An antibody Fv against a tryptophan-rich protein from Nostoc

The target, the Nostoc tryptophan-rich protein: MTKKQKFPYLLGSKWTAQKKVDGWRHFQVVNRKNQGKWVYAEMVAACDPKVRFWINAKLLQDNSQWQAGWQTLQQIDELQQS

The starting Fv: VH: DVKLVESGGGLVKPGGSLKLSCAASGFTFSDAWMSWVRQTPEKRLEWVAIIWSDGSGTYYSDSVKGRFTISRDNAKNTLYLQMSSLKSEDTAMYYCTRRDFDDDEEPYIAYWGQGTSVTVSS VL: DIQMTQSPASLSASVGETVTITCRASGNIYSSLAWYQQKQGKSPQLLVYNANTLADGVPSRFSGSGSGTQYSLKINSLQPEDFGSYYCQHDNLTSSTFGGGTKLEIK

Binder residues carry H: for the heavy chain or L: for the light chain, and target residues have no prefix. Numbering runs sequentially along each chain and follows no antibody scheme. All structures and binding outcomes here are computed predictions, not measurements.

The site spans strand residues, including K14, H26, Q28, V30 and V44, and the loops around R25, A46 and W70. CDR-H3 lies against W24 to H26, A46, C47, W70 and T72. CDR-H1 and CDR-H2 meet at P49, CDR-L1 rests on A68 and G69, and CDR-L3 reaches K14 and Q28. The starting Fv is the first running best.

Variant 1 combines H:E105D and L:L93K. In CDR-H3, H:E105 lies against W24, R25, H26 and C47 and hydrogen-bonds to the backbone of R25 and H26. In CDR-L3, L:L93 contacts Q28, A46 and W70. The pair ranks lower than the start, and its placement on the target is uncertain. Aspartate may be too short to reach the backbone, or lysine may put a charge on a largely nonpolar patch.

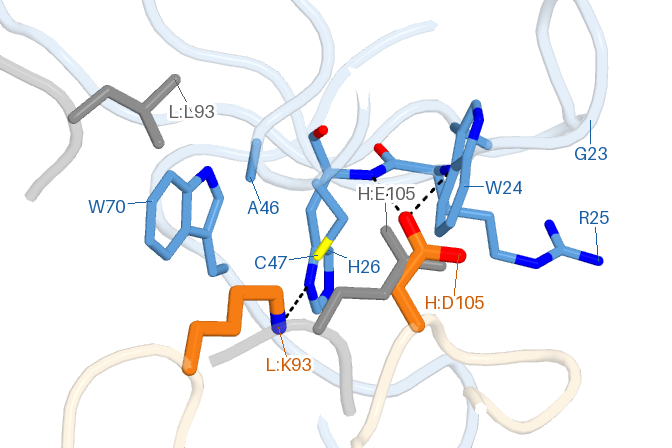
H:E105D and L:L93K near R25, H26, A46 and W70, with old side chains gray, new ones orange and target residues blue. Each close-up shows one of several predicted models, with close polar atoms joined by dashes; the text follows the consensus of the predictions, so the two can differ.

Variant 2 makes H:W33Y in CDR-H1, where tryptophan rests on P49, and L:N92D in CDR-L3, where asparagine touches K14 and Q28. It outperforms the start in silico and becomes the running best. H:Y33 keeps P49 and adds a hydrogen bond to the A46 backbone, while L:D92 forms a salt bridge with K14. H:E105 loses its packing against R25. Either new polar contact could account for the gain.

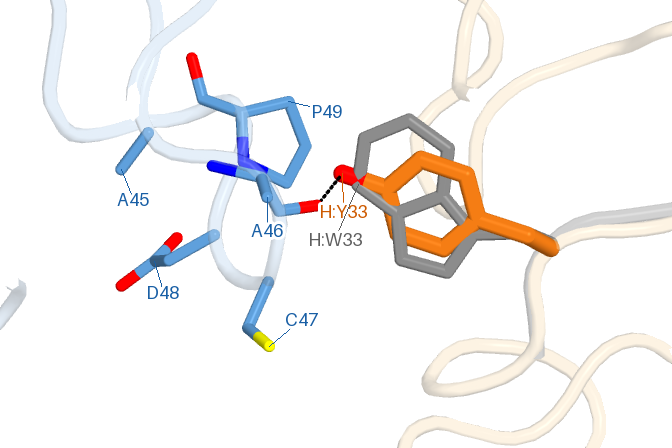
H:W33Y beside the target segment from A45 to P49.

Variant 3 introduces H:Y33L and H:E105M. The tyrosine bonds to the backbone of A46, and the glutamate to that of R25 and H26. This variant ranks far lower, with no reliable binding geometry. Neither nonpolar replacement can make the same side-chain hydrogen bonds, a plausible cost at either position.

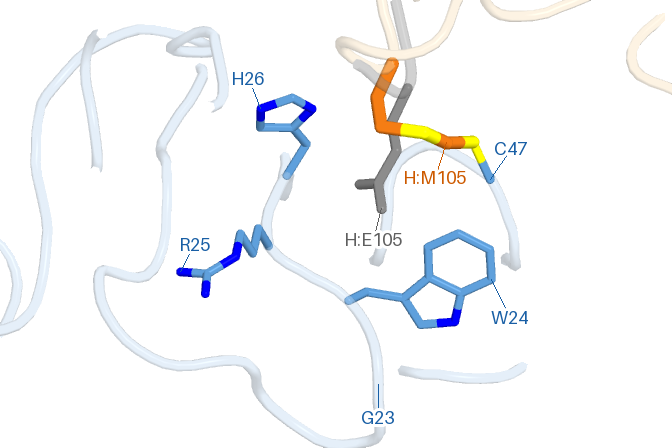
H:E105M with G23, W24, R25, H26 and C47.

Variant 4 pairs H:Y33H, at the contact with A46 and P49, with H:Y59S, where a CDR-H2 tyrosine only grazes V30. Together they are expected to hurt binding badly. The complex is too uncertain to read for contacts. Histidine may miss the A46 backbone, or the large ring at H:59 may be needed to support neighbouring binder residues.

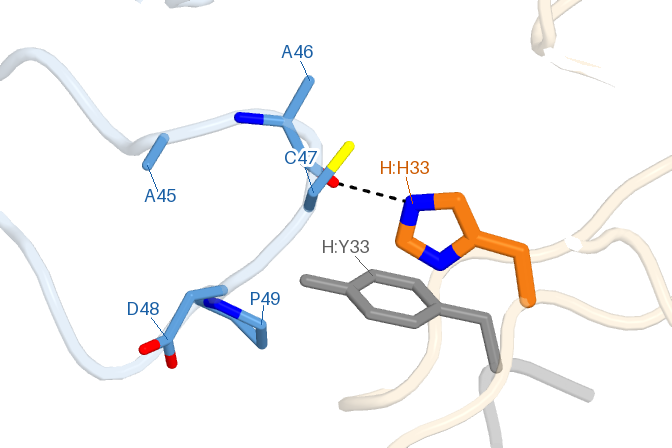
H:Y33H near A46, C47 and P49.

Variant 5 carries H:Y33Q and L:L93I. The tyrosine engages A46 and P49, while the leucine touches Q28, A46 and W70 and bonds to Q28 through its own backbone. The variant ranks higher, and both substitutions join the running best. H:Q33 keeps the A46 hydrogen bond without touching P49. L:I93 retains Q28 and A46 and trades W70 for V44, so its branched shape may suit the strand surface. Elsewhere, R25 gains a salt bridge from H:D104 and packing from H:E105, L:Y30 reaches Q71, and H:E106 leaves W70. The credit cannot be divided between the substitutions.

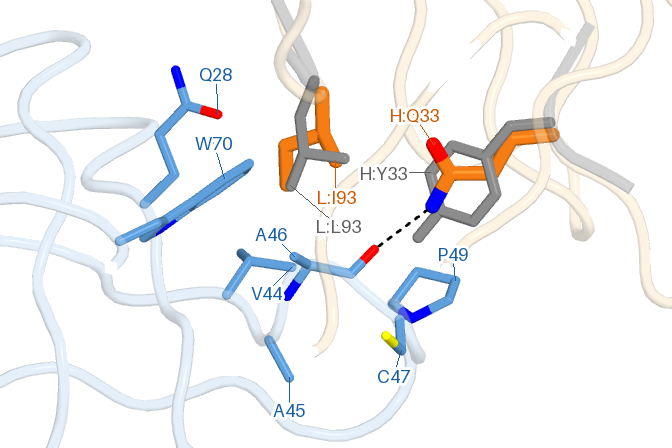
L:L93I and H:Y33Q with Q28, V44, A46, P49 and W70.

Variant 6 alters CDR-H3 with H:D104S and H:P107S. The aspartate pairs with R25, touches T72 and bonds through its backbone to H26, and the proline sits against W70. The result underperforms heavily in silico and yields no dependable pose. Besides removing a charge and a ring contact, the serines may leave the loop too flexible.

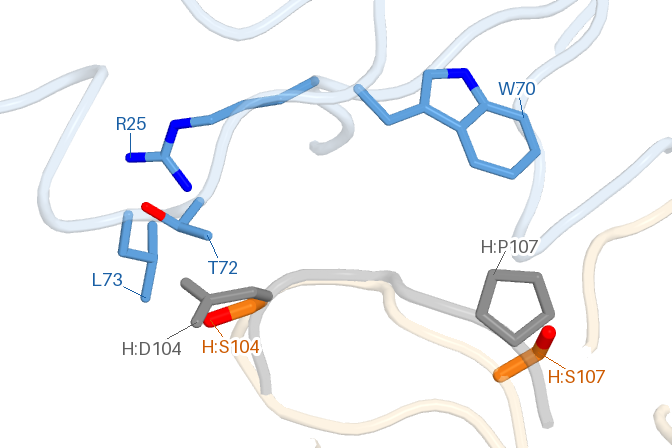
H:D104S and H:P107S with R25, W70, T72 and L73.

Variant 7 makes H:Q33Y and H:F101Y. The glutamine bonds to the A46 backbone, and the CDR-H3 phenylalanine covers A46 and C47. It ranks far below the running best. Both tyrosines now bond to the A46 backbone, but the salt bridges from H:D104 to R25 and from L:D92 to K14 disappear. Since H:Y33 is tolerated in variant 2, the trouble may be the added hydroxyl at H:101, or two tyrosines crowding one spot and shifting the Fv.

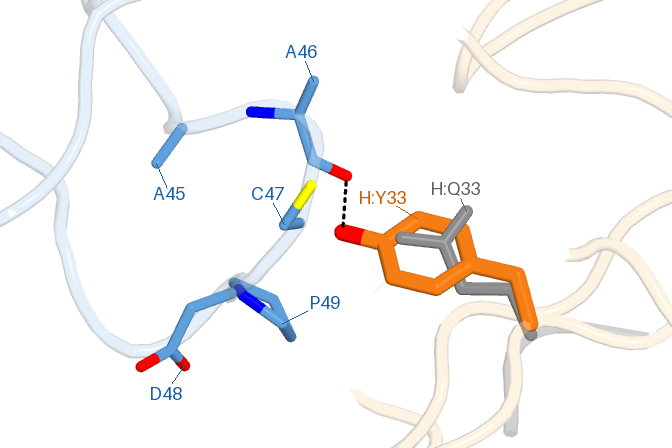
H:Q33Y beside A45, A46, C47, D48 and P49.

Variant 8 is the single substitution L:D92L. In the running best, this aspartate forms the K14 salt bridge, hydrogen-bonds to Q28 and touches W70. The change is expected to hurt greatly. Leucine still lies against K14 and Q28 but bonds to neither. The L:H90 hydrogen bond to K14 and the L:Y30 contact with Q71 also go. New packing by H:E106 on W70 and L:T94 on V30 does not compensate, which suggests that K14 and Q28 need polar partners more than extra coverage.

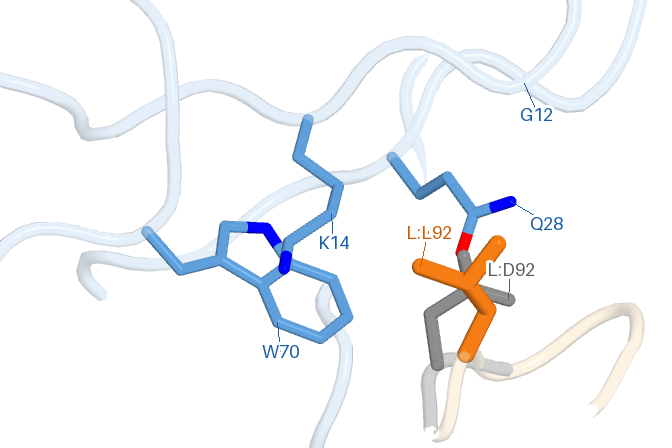
L:D92L with G12, K14, Q28 and W70.

Variant 9 combines H:Q33N with H:S56K. The glutamine bonds to the A46 backbone, and the CDR-H2 serine to R52. The ranking falls sharply, and no pose is trustworthy. Lysine could be repelled by R52, and asparagine has less reach than glutamine, but their effects are not separated.

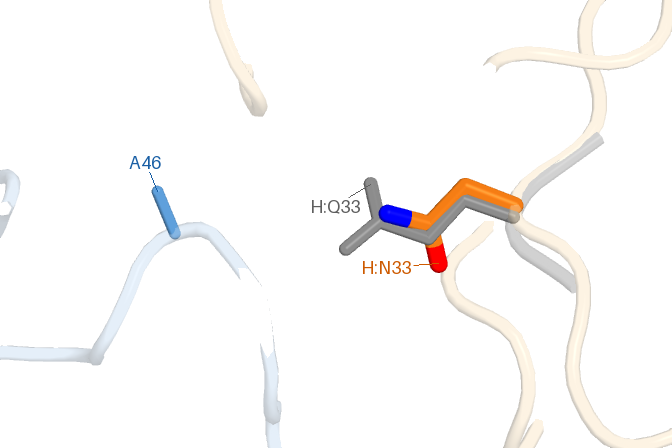
H:Q33N next to A46.

Variant 10 introduces H:W52Y and L:I93L. The CDR-H2 tryptophan spans V30, V44 and P49, and the isoleucine meets Q28, V44 and A46. It underperforms by a wide margin in silico, leaving the contacts unresolved. Leucine at L:93 is compatible with a defined interface in earlier designs, so suspicion falls on tyrosine being too small for the nonpolar patch, though the reversion may contribute.

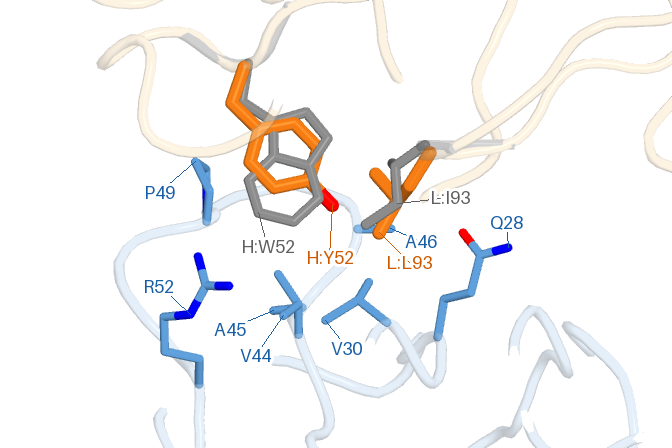
L:I93L and H:W52Y with Q28, V30, V44, A46 and P49.

Variant 11 makes L:Y30F alone, in CDR-L1, where tyrosine lies over A68, G69 and Q71. It ranks lower. Phenylalanine touches the same residues, so the contacts do not explain the drop, although the comparison points to some role for the hydroxyl.

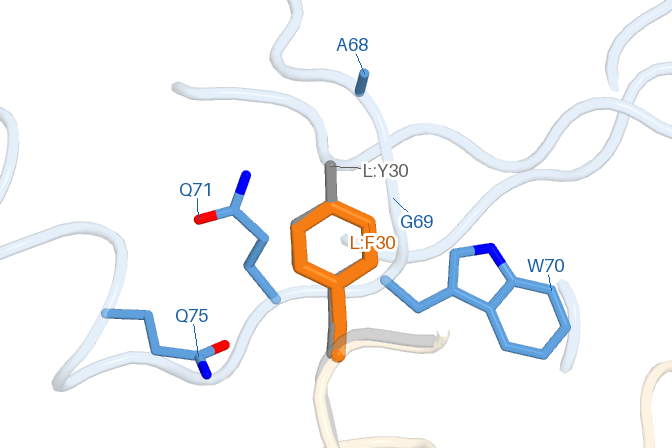
L:Y30F with A68, G69, W70, Q71 and Q75.

Variant 12 pairs H:W52Y, on the patch of V30, V44 and P49, with H:E105D, where glutamate holds the backbone of R25 and H26. A large loss of binding is predicted, and the Fv finds no well-defined position. Both substitutions keep the chemical class while shrinking the side chain, so reach may matter. Each also appears in an earlier lower-ranked pair, but neither is tested alone.

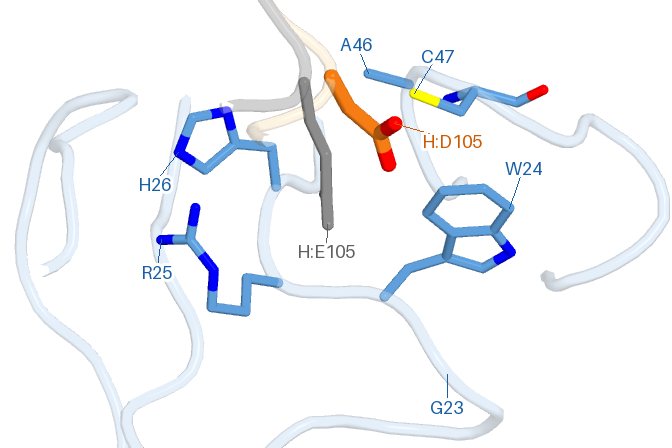
H:E105D laid onto the earlier design's pose, near W24, R25, H26 and C47.

Variant 13 is L:T94S, at a CDR-L3 threonine that both touches and hydrogen-bonds to Q28. It ranks far lower, with no reliable pose. Serine keeps the hydroxyl and lacks only a methyl group. That methyl may supply packing or hold the hydroxyl in the orientation that Q28 needs.

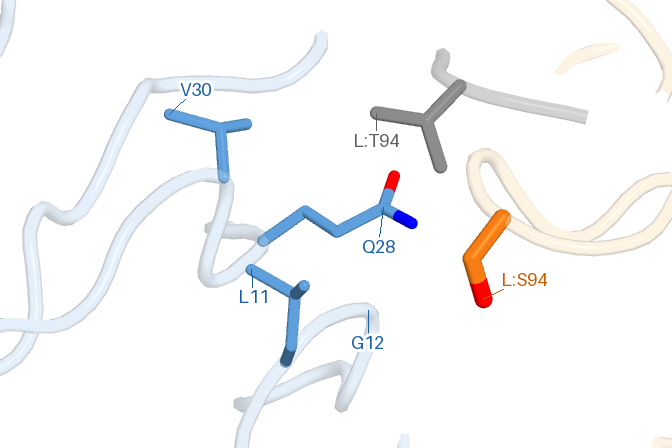
L:T94S laid onto the earlier design's pose, near L11, G12, Q28 and V30.

Variant 14 carries H:D104A and L:D92L, replacing the aspartates that pair with R25 and K14. In silico it underperforms severely, and its contacts cannot be assigned. L:D92L is already very costly alone, so this says little about alanine at H:104.

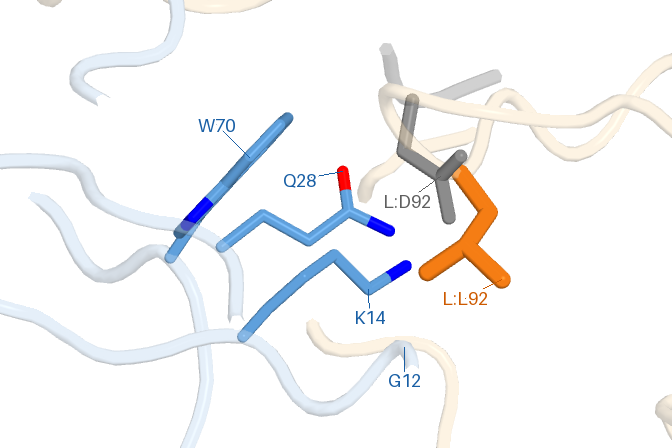
L:D92L laid onto the earlier design's pose, near K14, Q28 and W70.

Variant 15 makes H:F101H and L:Y30R. The phenylalanine covers A46 and C47, and the tyrosine covers A68, G69 and Q71. The pair is expected to hurt substantially, and the modelled complex is unreliable. Both patches consist mainly of small residues and may prefer a broad, largely nonpolar ring to histidine or a flexible, charged arginine.

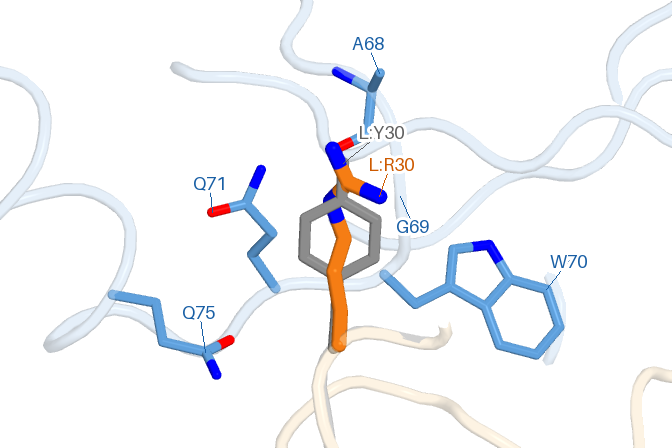
L:Y30R laid onto the earlier design's pose, near A68, G69, W70 and Q71.

Variant 16 is H:E106H, at a CDR-H3 glutamate that touches only H26. It ranks higher and becomes the running best. Histidine lies against W70 and hydrogen-bonds to its backbone, and the packing of L:Y30 shifts from A68 to W70. A ring that can both pack and donate a hydrogen bond seems to suit this loop. The gain comes despite losing the H:Q33 bond to A46 and the H:D104 salt bridge to R25, so neither appears essential.

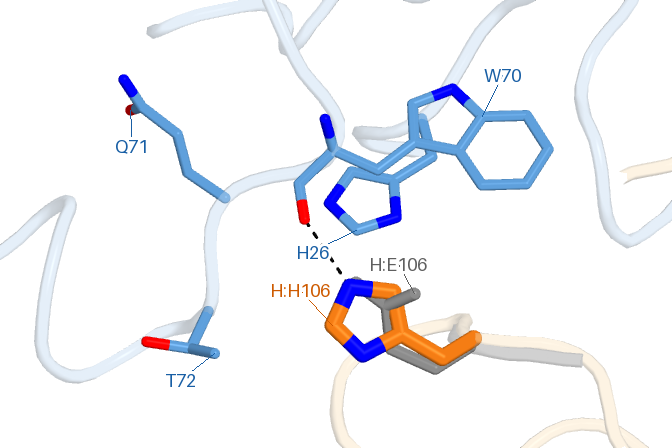
H:E106H with H26, W70, Q71 and T72.

Variant 17 makes H:Y59F, at the CDR-H2 tyrosine that brushes V30. The ranking is essentially unchanged, and the running best keeps tyrosine. Phenylalanine makes no consistent contact with the target, which fits a peripheral position where the hydroxyl matters little.

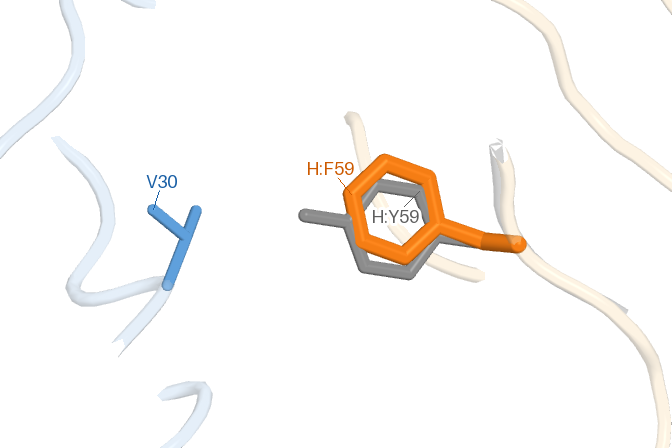
H:Y59F next to V30.

The best design overall is variant 16, which carries H:W33Q, H:E106H, L:N92D and L:L93I. It ranks far higher than the start, and its interface is predicted with confidence.

Its sequence: VH: DVKLVESGGGLVKPGGSLKLSCAASGFTFSDAQMSWVRQTPEKRLEWVAIIWSDGSGTYYSDSVKGRFTISRDNAKNTLYLQMSSLKSEDTAMYYCTRRDFDDDEHPYIAYWGQGTSVTVSS VL: DIQMTQSPASLSASVGETVTITCRASGNIYSSLAWYQQKQGKSPQLLVYNANTLADGVPSRFSGSGSGTQYSLKINSLQPEDFGSYYCQHDDITSSTFGGGTKLEIK

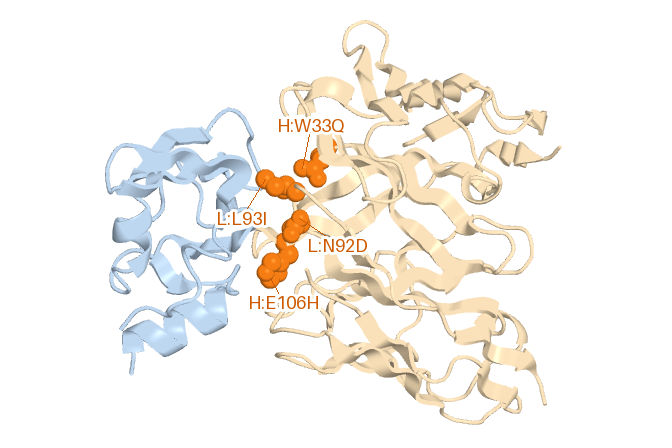
The whole final complex, with the target pale blue, the binder pale orange and side chains that differ from the start as orange spheres.

On the light chain, the predictions favor polar partners for K14 and Q28: aspartate at L:92, with L:H90 also bonding to K14, and threonine at L:94. Around W70 they favor tyrosine at L:30 and, from the heavy chain, histidine at H:106. Single substitutions support the choices at L:92, L:94, L:30 and H:106.

The other preferences rest on paired substitutions and modelled contacts, and are less certain. The nonpolar surface of V30, V44, A46, C47 and P49 is best served by tryptophan at H:52, phenylalanine at H:101 and isoleucine at L:93, with glutamine nearby at H:33. A full-length glutamate at H:105 reaches the backbone of R25 and H26. Around it, H:D104 bonds to H26 and the L73 backbone and H:P107 rests on W70, while the small, polar H:S56 meets R52.

The predictions argue against leucine in place of the acid facing K14, trimming L:T94 to serine, and removing the L:Y30 hydroxyl. More tentatively, they disfavor shortening H:E105 or H:W52, placing tyrosines at both H:33 and H:101, and adding positive charge at H:56, L:30 or L:93.